Substitutions in an antibody against a tail collar domain

We start with an antibody Fv, a paired heavy and light variable domain, modelled against the tail collar domain from Rivihabitans pingtungensis. Every structure and every effect on binding here comes from computation, and none from experiment.

The target: MEAFIGTIMPWAGNYVPQGWLACDGATYSFMQQSQFQALYAVIGNTYGGSSAAQTFAVPDLRGRVPMGAGNALRPGTVTTLSVGAGTTQLPALAVNYIICYNGLFPMRDD

The starting design: VH: EVKLVESGEGLVKPGGSLKLSCAASGFNIKYYSMSWVRQTPEKRLDWVAYIFLFSTYKYYADTVKGRFTISRDNARNTLYLQMSSLKSEDTAMYYCTRSKFIGSQIILDVWGTGTTVTVSS VL: DIVMTQSQKFMSTSVGDRVSVTCKASQNIDNDIAWYQQKSGQSPKVVIYSASKRYSGVPDRFTGSGSGTDFTLTISNVQSEDLAEYFCHQQFSPPSTFGGGTKLEIK

Backbone model:
Amino acid sequence: MEAFIGTIMPWAGNYVPQGWLACDGATYSFMQQSQFQALYAVIGNTYGGSSAAQTFAVPDLRGRVPMGAGNALRPGTVTTLSVGAGTTQLPALAVNYIICYNGLFPMRDD
Amino acid sequence: EVKLVESGEGLVKPGGSLKLSCAASGFNIKYYSMSWVRQTPEKRLDWVAYIFLFSTYKYYADTVKGRFTISRDNARNTLYLQMSSLKSEDTAMYYCTRSKFIGSQIILDVWGTGTTVTVSS
Amino acid sequence: DIVMTQSQKFMSTSVGDRVSVTCKASQNIDNDIAWYQQKSGQSPKVVIYSASKRYSGVPDRFTGSGSGTDFTLTISNVQSEDLAEYFCHQQFSPPSTFGGGTKLEIK
């Protein structure tokens, strides 16, 4: 089963699969790298780049926890979370995150 | 039904201007990249201009750059091509087209009926 | 710019025959090629995309093949309604470009 373009998922493999990009904040040209036009159509400039420069960026999830967006925190917002008092540390395990650029195009209502 | 219908045909002299319209029905043009493609009297297809789906980003063939302007009115569901400084080599049947993503690739899945532009003395 | 070359401008065939239309790209375009059919007096319509995939509603007698630079549209068991001009088209790298067209005729 193919994923929808724009799907983000954790990935434990040693290399990024064909059709996916690492969520490392990289900027891509949607005109010079035409294979990324569909991804740009789905995520726009939410995570960076500019249409004037023909670019967009993928999310940068390195060292970050993805969280649900809403009215208080819009998609693409980078923030810090306070947990516990002072020096509290949470155990974590780093995994890579990847985003789909070649898969099913998510249709919009007309 | 999904449909594109061009209008604005004309006979103009070199150096003249003409504005083409493309009315879309059965879908919302703001969610699609749109193009103008022309077919010369020799039946050669030339891509003319492209407008991207979420922005005002526009890209033109070198042969028309600076002379043609693509635009859209999302409220009227209409694509436009403003042509100026027309030359005899601009004589063609002009089609508006809709781009569809299949995976990461693009096809021109809907073509209009075409409208004729003739540039001659 | 990527130049798309269809070396044969005209091809003669008979109903029931098998015909192949070729297209050569001036550089690698992977499989990012589509084929368009244009019947006399009509606008073009896509028949093959991604080099080998049939668009919805296209008969099984249309097949596409090739990758990289050399591509072929094959029509088996040619029917009278297949008489048209055929164009290849790349959108691998801007500007998007068409081949010069191949007109299929009945002899």

The prefixes H: and L: mark the antibody's heavy and light chains, and residues without a prefix belong to the target. Numbering runs sequentially along each chain.

At the outset, CDR-H3 lays H:F101 across the target's helical residues Q37, A38 and A41 and its loop residue F105, while H:S104 meets Q35 and N102. CDR-H2 covers F30, M31, Q37, Y40, A41 and Q54. CDR-H1 reaches R108 near the target's C-terminus, and CDR-L3 touches M31 and hydrogen-bonds to S34 through its backbone. Each trial modifies the running best and is compared with it.

1. We begin with H:Y31->N and L:S93->R. The tyrosine, in CDR-H1, rests against R108, and the serine, in CDR-L3, only grazes S34. The pair outperforms the start in silico and becomes the running best. H:N31 keeps the R108 contact and hydrogen-bonds to D110, while L:R93 still just brushes S34. Elsewhere, H:N28 reaches D110 and H:Y57 loses its hydrogen bond to Q54. A small amide plausibly suits the charged C-terminus, though neither substitution is tested alone.

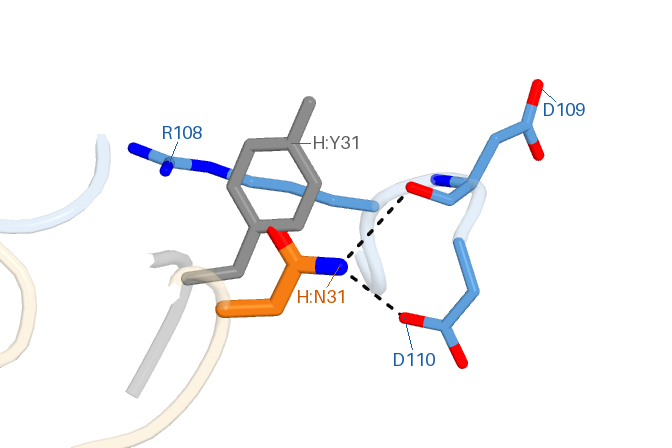
H:Y31->N beside R108, D109 and D110, with the old side chain gray, the new one orange and target residues blue. The close-ups each come from a single predicted structure, whose polar contacts are dashed; some don't hold up in repeat predictions, and the text doesn't count them.

2. Next come H:F27->Y, at a position that skims D110, and H:Y57->K, where the CDR-H2 ring lies against F30, M31 and Q54. Together they are expected to hurt, and we discard them. H:Y27 remains marginal. H:K57 touches S51 and hydrogen-bonds to its backbone but abandons the ring's partners, so the likely cost is lost cover over hydrophobic F30 and M31.

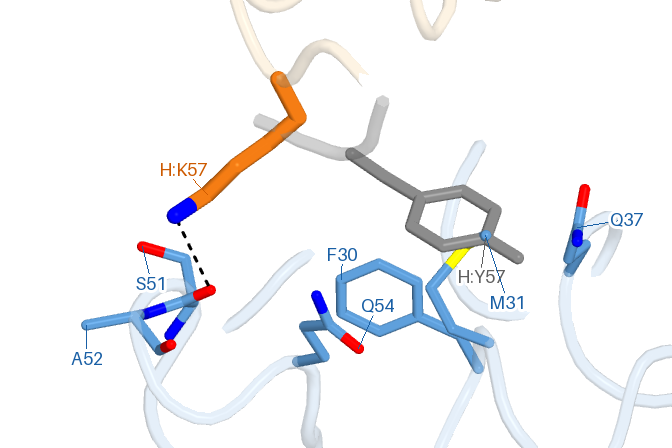
H:Y57->K with F30, M31, S51 and Q54.

3. H:F101->L changes only the CDR-H3 ring that spans Q37, A38, A41 and F105. This underperforms by a large margin in silico. The variant cannot be placed reliably on the target, so there are no new contacts to read. Leucine is hydrophobic too, which suggests that the size or flat shape of phenylalanine matters here.

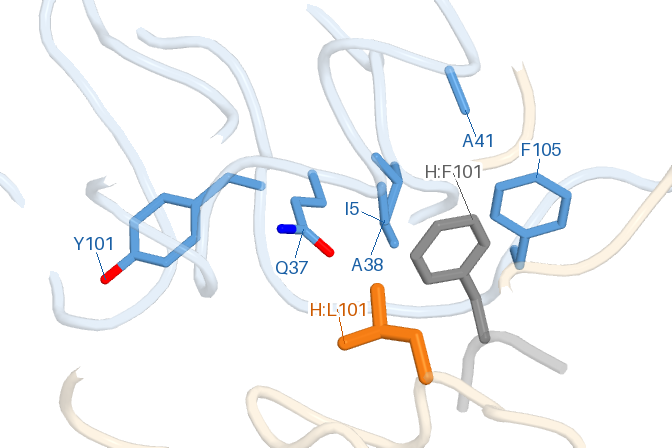
H:F101->L among Q37, A38, A41 and F105.

4. Now we combine H:Y57->F with L:P94->G. The tyrosine contacts F30, M31 and Q54, and the CDR-L3 proline has only a glancing contact with M31. The combination is expected to help, and both are carried forward. H:F57 retains the ring's partners and adds S51. The backbone of L:G94 hydrogen-bonds to Q32 and the backbone of M31, and L:F92 gains a backbone-to-backbone bond with S34. Replacing proline frees an amide NH and loosens the loop, which may let it settle against the target, although the credit cannot be divided.

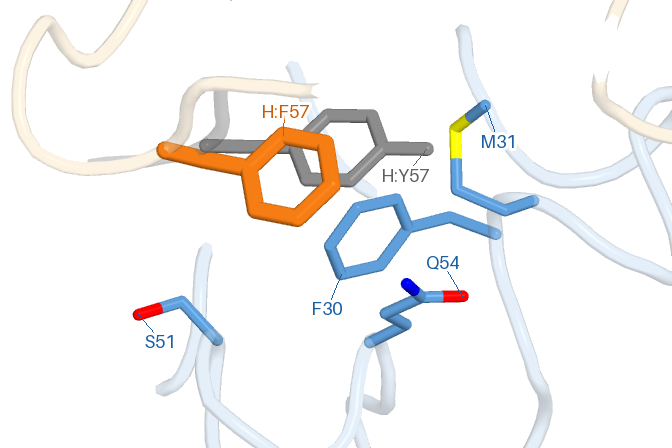
H:Y57->F with F30, M31, S51 and Q54, the old binder superimposed on the new pose.

5. Consider H:F101->Y with L:R93->H. The phenylalanine sits on Q37, A38, A41 and F105, and the arginine now leans on Q32. In silico, this variant underperforms the running best. Both new residues keep those partners and add hydrogen bonds, H:Y101 to Q37 and L:H93 to the backbone of Q32. The contacts do not explain the loss, a reminder that a new hydrogen bond need not pay for the water it displaces.

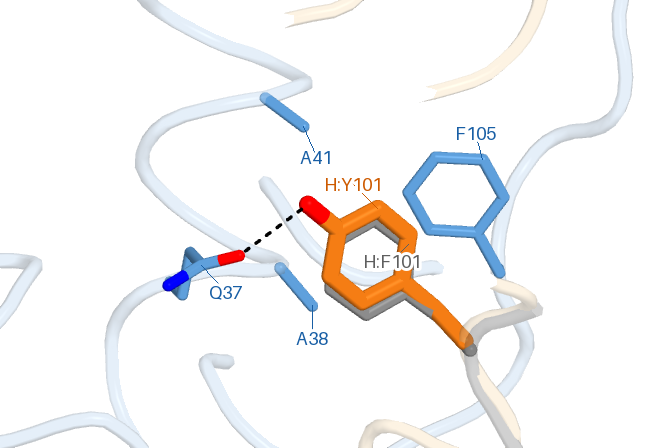
H:F101->Y with Q37, A38, A41 and F105.

6. Here we make H:N31->Y, H:F52->Y and L:R93->Q. Beforehand, H:N31 hydrogen-bonds to the backbone of R108, H:F52 in CDR-H2 contacts Q37, Y40 and A41, and L:R93 touches Q32. The set is expected to hurt badly, and no dependable pose emerges. The starting design accommodates H:Y31, so suspicion falls more on the others, perhaps on a hydroxyl crowded against the helix at H:52. That remains a guess.

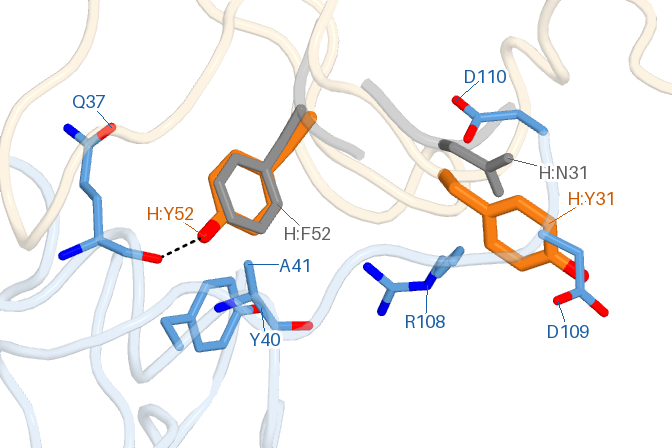
H:F52->Y and H:N31->Y with Q37, Y40, A41, R108, D109 and D110.

7. The substitutions are H:N28->T, H:F52->M and L:S96->F. The asparagine touches and hydrogen-bonds to D110, the phenylalanine meets Q37, Y40 and A41, and the CDR-L3 serine has no consistent partner. This design outperforms the running best in silico and takes its place. H:T28 touches D110 without the hydrogen bond, H:M52 trades A41 for F30, and L:F96 reaches M31. A flexible methionine and a new ring may enclose the F30 and M31 patch more fully, but we see only their joint effect.

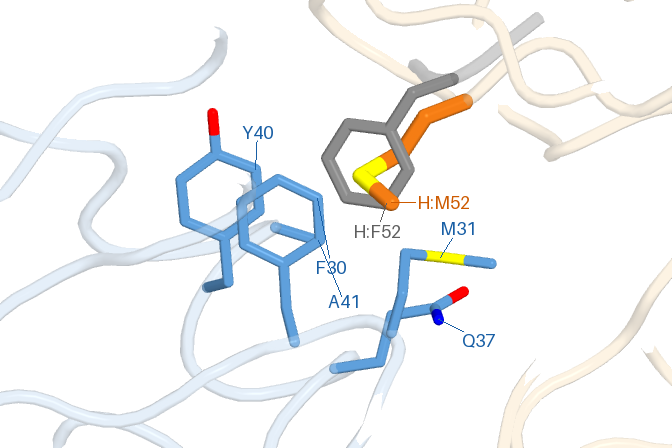
H:F52->M with F30, M31, Q37, Y40 and A41.

8. We turn to H:N31->Q, H:F57->M and H:F101->Y. The old residues respectively hydrogen-bond to D110, cover F30, M31, S51 and Q54, and lie against Q37, A38 and F105. These changes are expected to hurt, so none is kept. H:Q31 shifts to M107 and the backbone of R108, H:M57 holds only F30 and Q54, and H:Y101 bonds to Q37 and touches A41. H:T28 also leaves D110. Giving up contact with D110 and M31 could account for the decline.

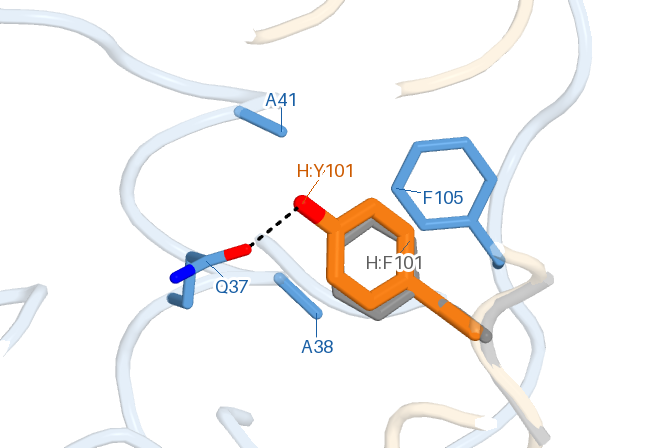
H:F101->Y beside Q37, A38, A41 and F105.

9. Take H:L53->F with H:S104->T. The CDR-H2 leucine touches A41 and F105, while the CDR-H3 serine meets Q35 and N102, bonding to the latter through its own backbone. The variant underperforms in silico. H:F53 exchanges F105 for R108, and its neighbor H:F54 moves from R108 to A41 and G44. H:T104 gains the target's Y101 but loses the bond to N102. Extra bulk at either site may disturb a close fit.

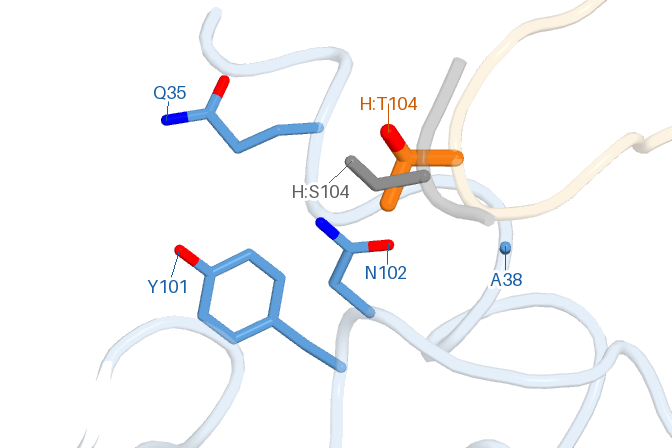
H:S104->T with the target's Q35, A38, Y101 and N102.

10. H:S104->V alters that same serine by itself, with its Q35 contact and backbone bond to N102. Valine is expected to hurt. It still touches both residues, but the hydrogen bond disappears, and H:Y50 loses Q37. Threonine and valine both branch at the beta carbon and both lose this bond, so branching may keep the backbone from approaching N102.

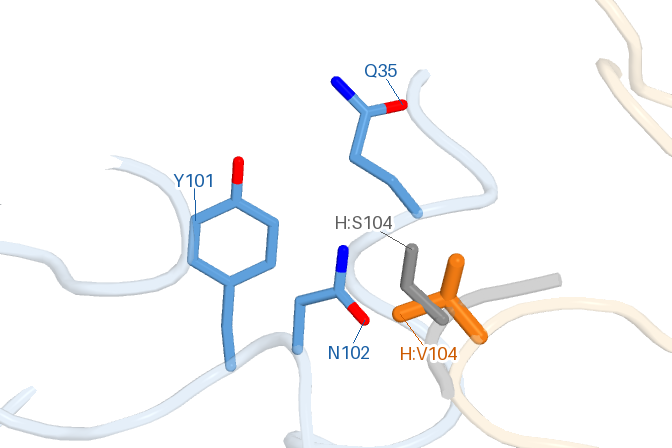
H:S104->V with the target's Q35, Y101 and N102.

11. In CDR-L1, L:D32->F replaces an aspartate that makes no lasting contact with the target. The substitution outperforms the running best in silico and is carried forward. The new ring lies against Q35. Because this change comes alone, we can assign it the gain, probably from covering the glutamine's side chain, and perhaps also from removing an unpartnered charge near the interface.

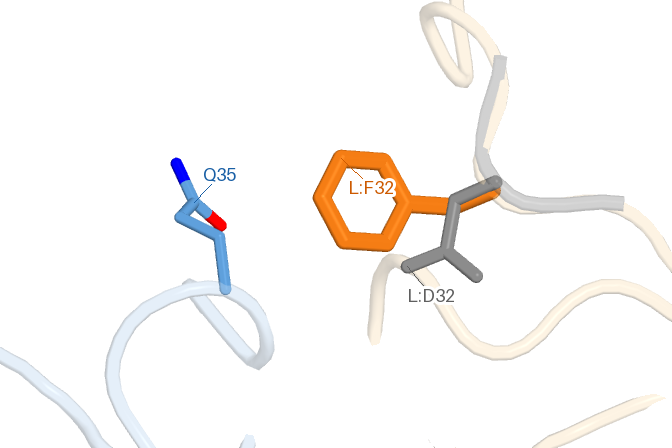
L:D32->F next to Q35.

12. We try H:S33->T and H:F54->S. The CDR-H1 serine has no regular target contact, and the CDR-H2 phenylalanine rests against R108. The predicted binding underperforms that of the running best. Neither new residue engages the target, and the pose shifts: contacts form around M31 and Q32, while H:N31 loses D110 and H:Y32 loses M107. The ring against arginine may help hold the target's C-terminus in place, though the threonine could also contribute.

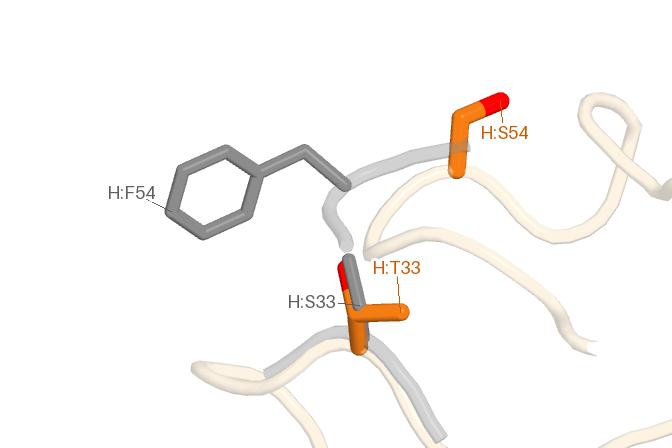
H:F54->S and H:S33->T, the old binder superimposed on the new pose, with no target residue near enough to draw.

13. H:F101->M revisits the ring over Q37, A38, A41 and F105. On its own, methionine is expected to hurt. It retains Q37, A38 and F105 but misses A41, and a new bond from H:T28 to D110 does not make up the difference. As with leucine, a nonaromatic side chain seems a poorer match for this surface.

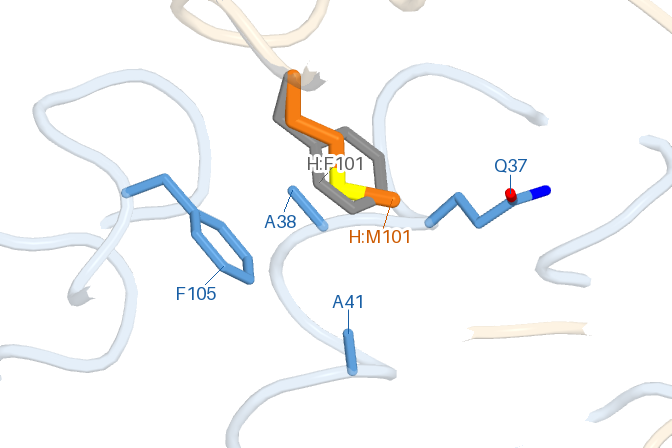
H:F101->M with Q37, A38, A41 and F105.

14. Now H:N31->K accompanies L:F92->Y. The asparagine hydrogen-bonds to D110 and the backbone of D109, and the CDR-L3 phenylalanine bonds to S34 through its backbone. In silico the result is about level, and the running best stays. L:Y92 preserves the S34 bonds, as we might expect of main-chain interactions. H:K31 merely grazes R108 and D109, so the asparagine's bonds may be dispensable, unless the two changes offset each other.

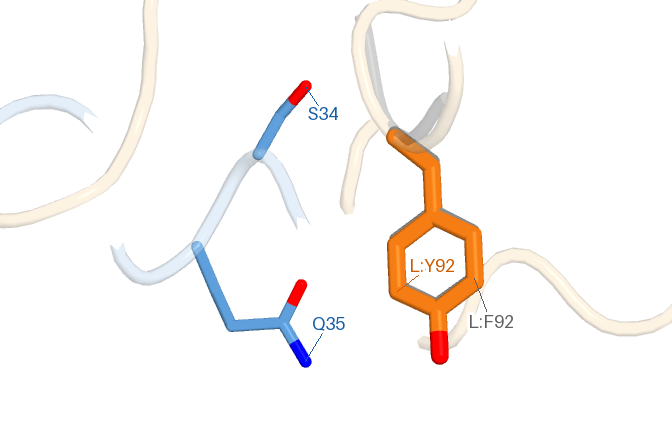
L:F92->Y with S34 and Q35.

15. We pair H:F57->P with H:F101->Y. The first ring covers F30, M31, S51 and Q54, and the second Q37, A38, A41 and F105. The pair is expected to make little difference and is not adopted. H:P57 touches F30 and Y40, H:Y101 keeps the ring's partners and bonds to Q37, and H:L53 loses F105. H:W47 picks up M31, possibly compensating for the smaller proline. Tyrosine at H:101 can therefore be tolerated in some company.

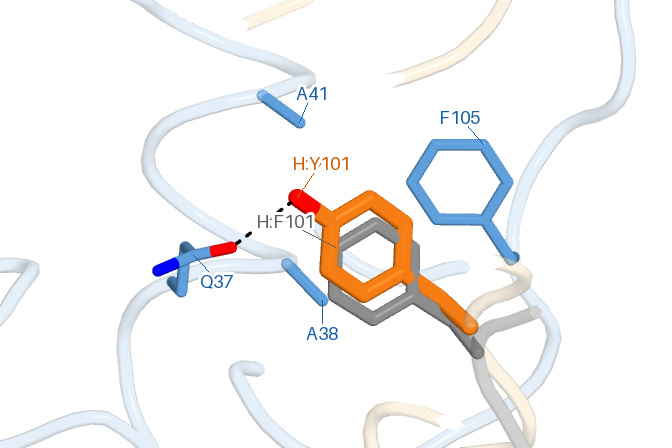
H:F101->Y shown against Q37, A38, A41 and F105.

16. This trial joins H:L53->A, H:Y59->R and H:F101->T. The leucine contacts A41 and F105, the CDR-H2 tyrosine M31 and Q54, and the phenylalanine Q37, A38, A41 and F105. The variant underperforms severely in silico, with no trustworthy placement on the target. Shrinking both residues over A41 and F105 probably strips that hydrophobic surface of its cover, and a charge beside M31 may add to the damage.

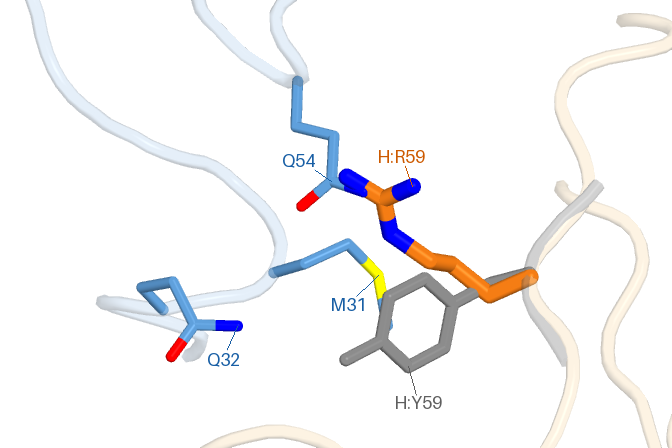
H:Y59->R with M31, Q32 and Q54, the variant superimposed on the earlier design's pose.

17. H:N31->D comes with L:G94->S. The asparagine bonds to D110 and the backbone of D109, and the glycine's backbone bonds to M31 and Q32. The variant performs about as well as the running best in silico, and does not replace it. H:D31 only brushes R108 and D110. L:S94 keeps the backbone bonds and adds side-chain bonds to Q32 and the backbone of M31, while H:Y59 loses Q54. Gains and losses may cancel, but glycine itself seems unnecessary for this backbone pairing.

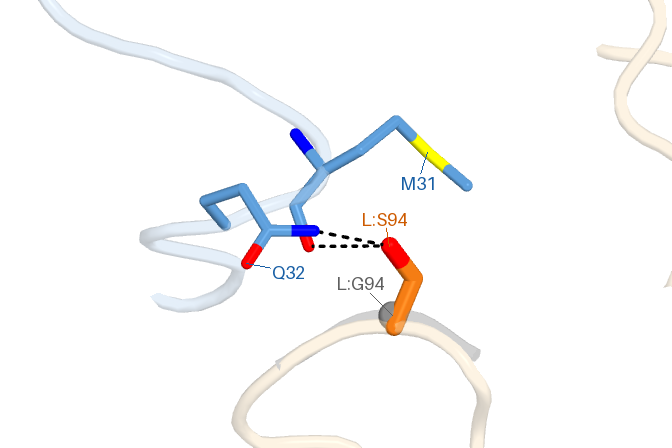
L:G94->S with M31 and Q32.

The best design overall is the one from trial 11. It carries H:N28->T, H:Y31->N, H:F52->M, H:Y57->F, L:D32->F, L:S93->R, L:P94->G and L:S96->F. It far outperforms the start in silico, and its interface is predicted with confidence.

Its sequence: VH: EVKLVESGEGLVKPGGSLKLSCAASGFTIKNYSMSWVRQTPEKRLDWVAYIMLFSTFKYYADTVKGRFTISRDNARNTLYLQMSSLKSEDTAMYYCTRSKFIGSQIILDVWGTGTTVTVSS VL: DIVMTQSQKFMSTSVGDRVSVTCKASQNIDNFIAWYQQKSGQSPKVVIYSASKRYSGVPDRFTGSGSGTDFTLTISNVQSEDLAEYFCHQQFRGPFTFGGGTKLEIK

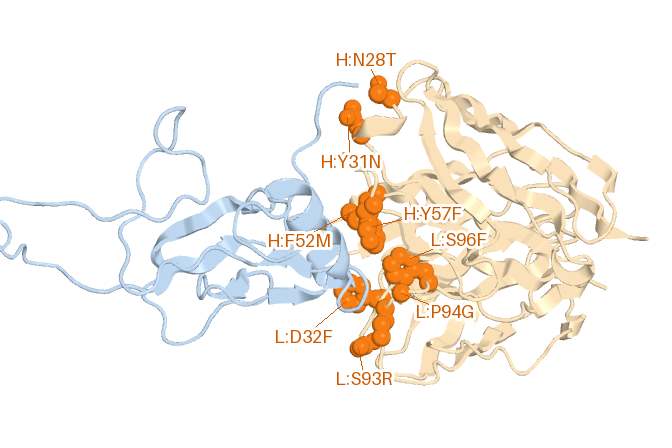
The whole final complex, with the target pale blue, the binder pale orange and side chains that differ from the start as orange spheres.

So what does this target want from a binder? The predictions favor phenylalanine at H:101 over Q37, A38, A41 and F105, with H:L53 alongside. They favor hydrophobic cover for F30 and M31, supplied by H:M52, H:F57, H:Y59 and L:F96, and a ring at L:32 against Q35. They also favor backbone hydrogen bonds: a small, unbranched serine at H:104 facing N102, and CDR-L3 running along M31, Q32 and S34, with glycine or serine at L:94. At the charged C-terminus, the favored design places H:F54 against R108 and H:N31 by D109 and D110, though H:31 appears fairly forgiving.

The clearest things to avoid, by these predictions, are nonaromatic residues at H:101 and beta branching at H:104. Lysine at H:57, tyrosine at H:52 and serine at H:54 are suspect, but appear only alongside other changes. Tyrosine at H:101 never features in an improved design despite its bond to Q37, so the predictions favor preserving a close fit over simply adding hydrogen bonds.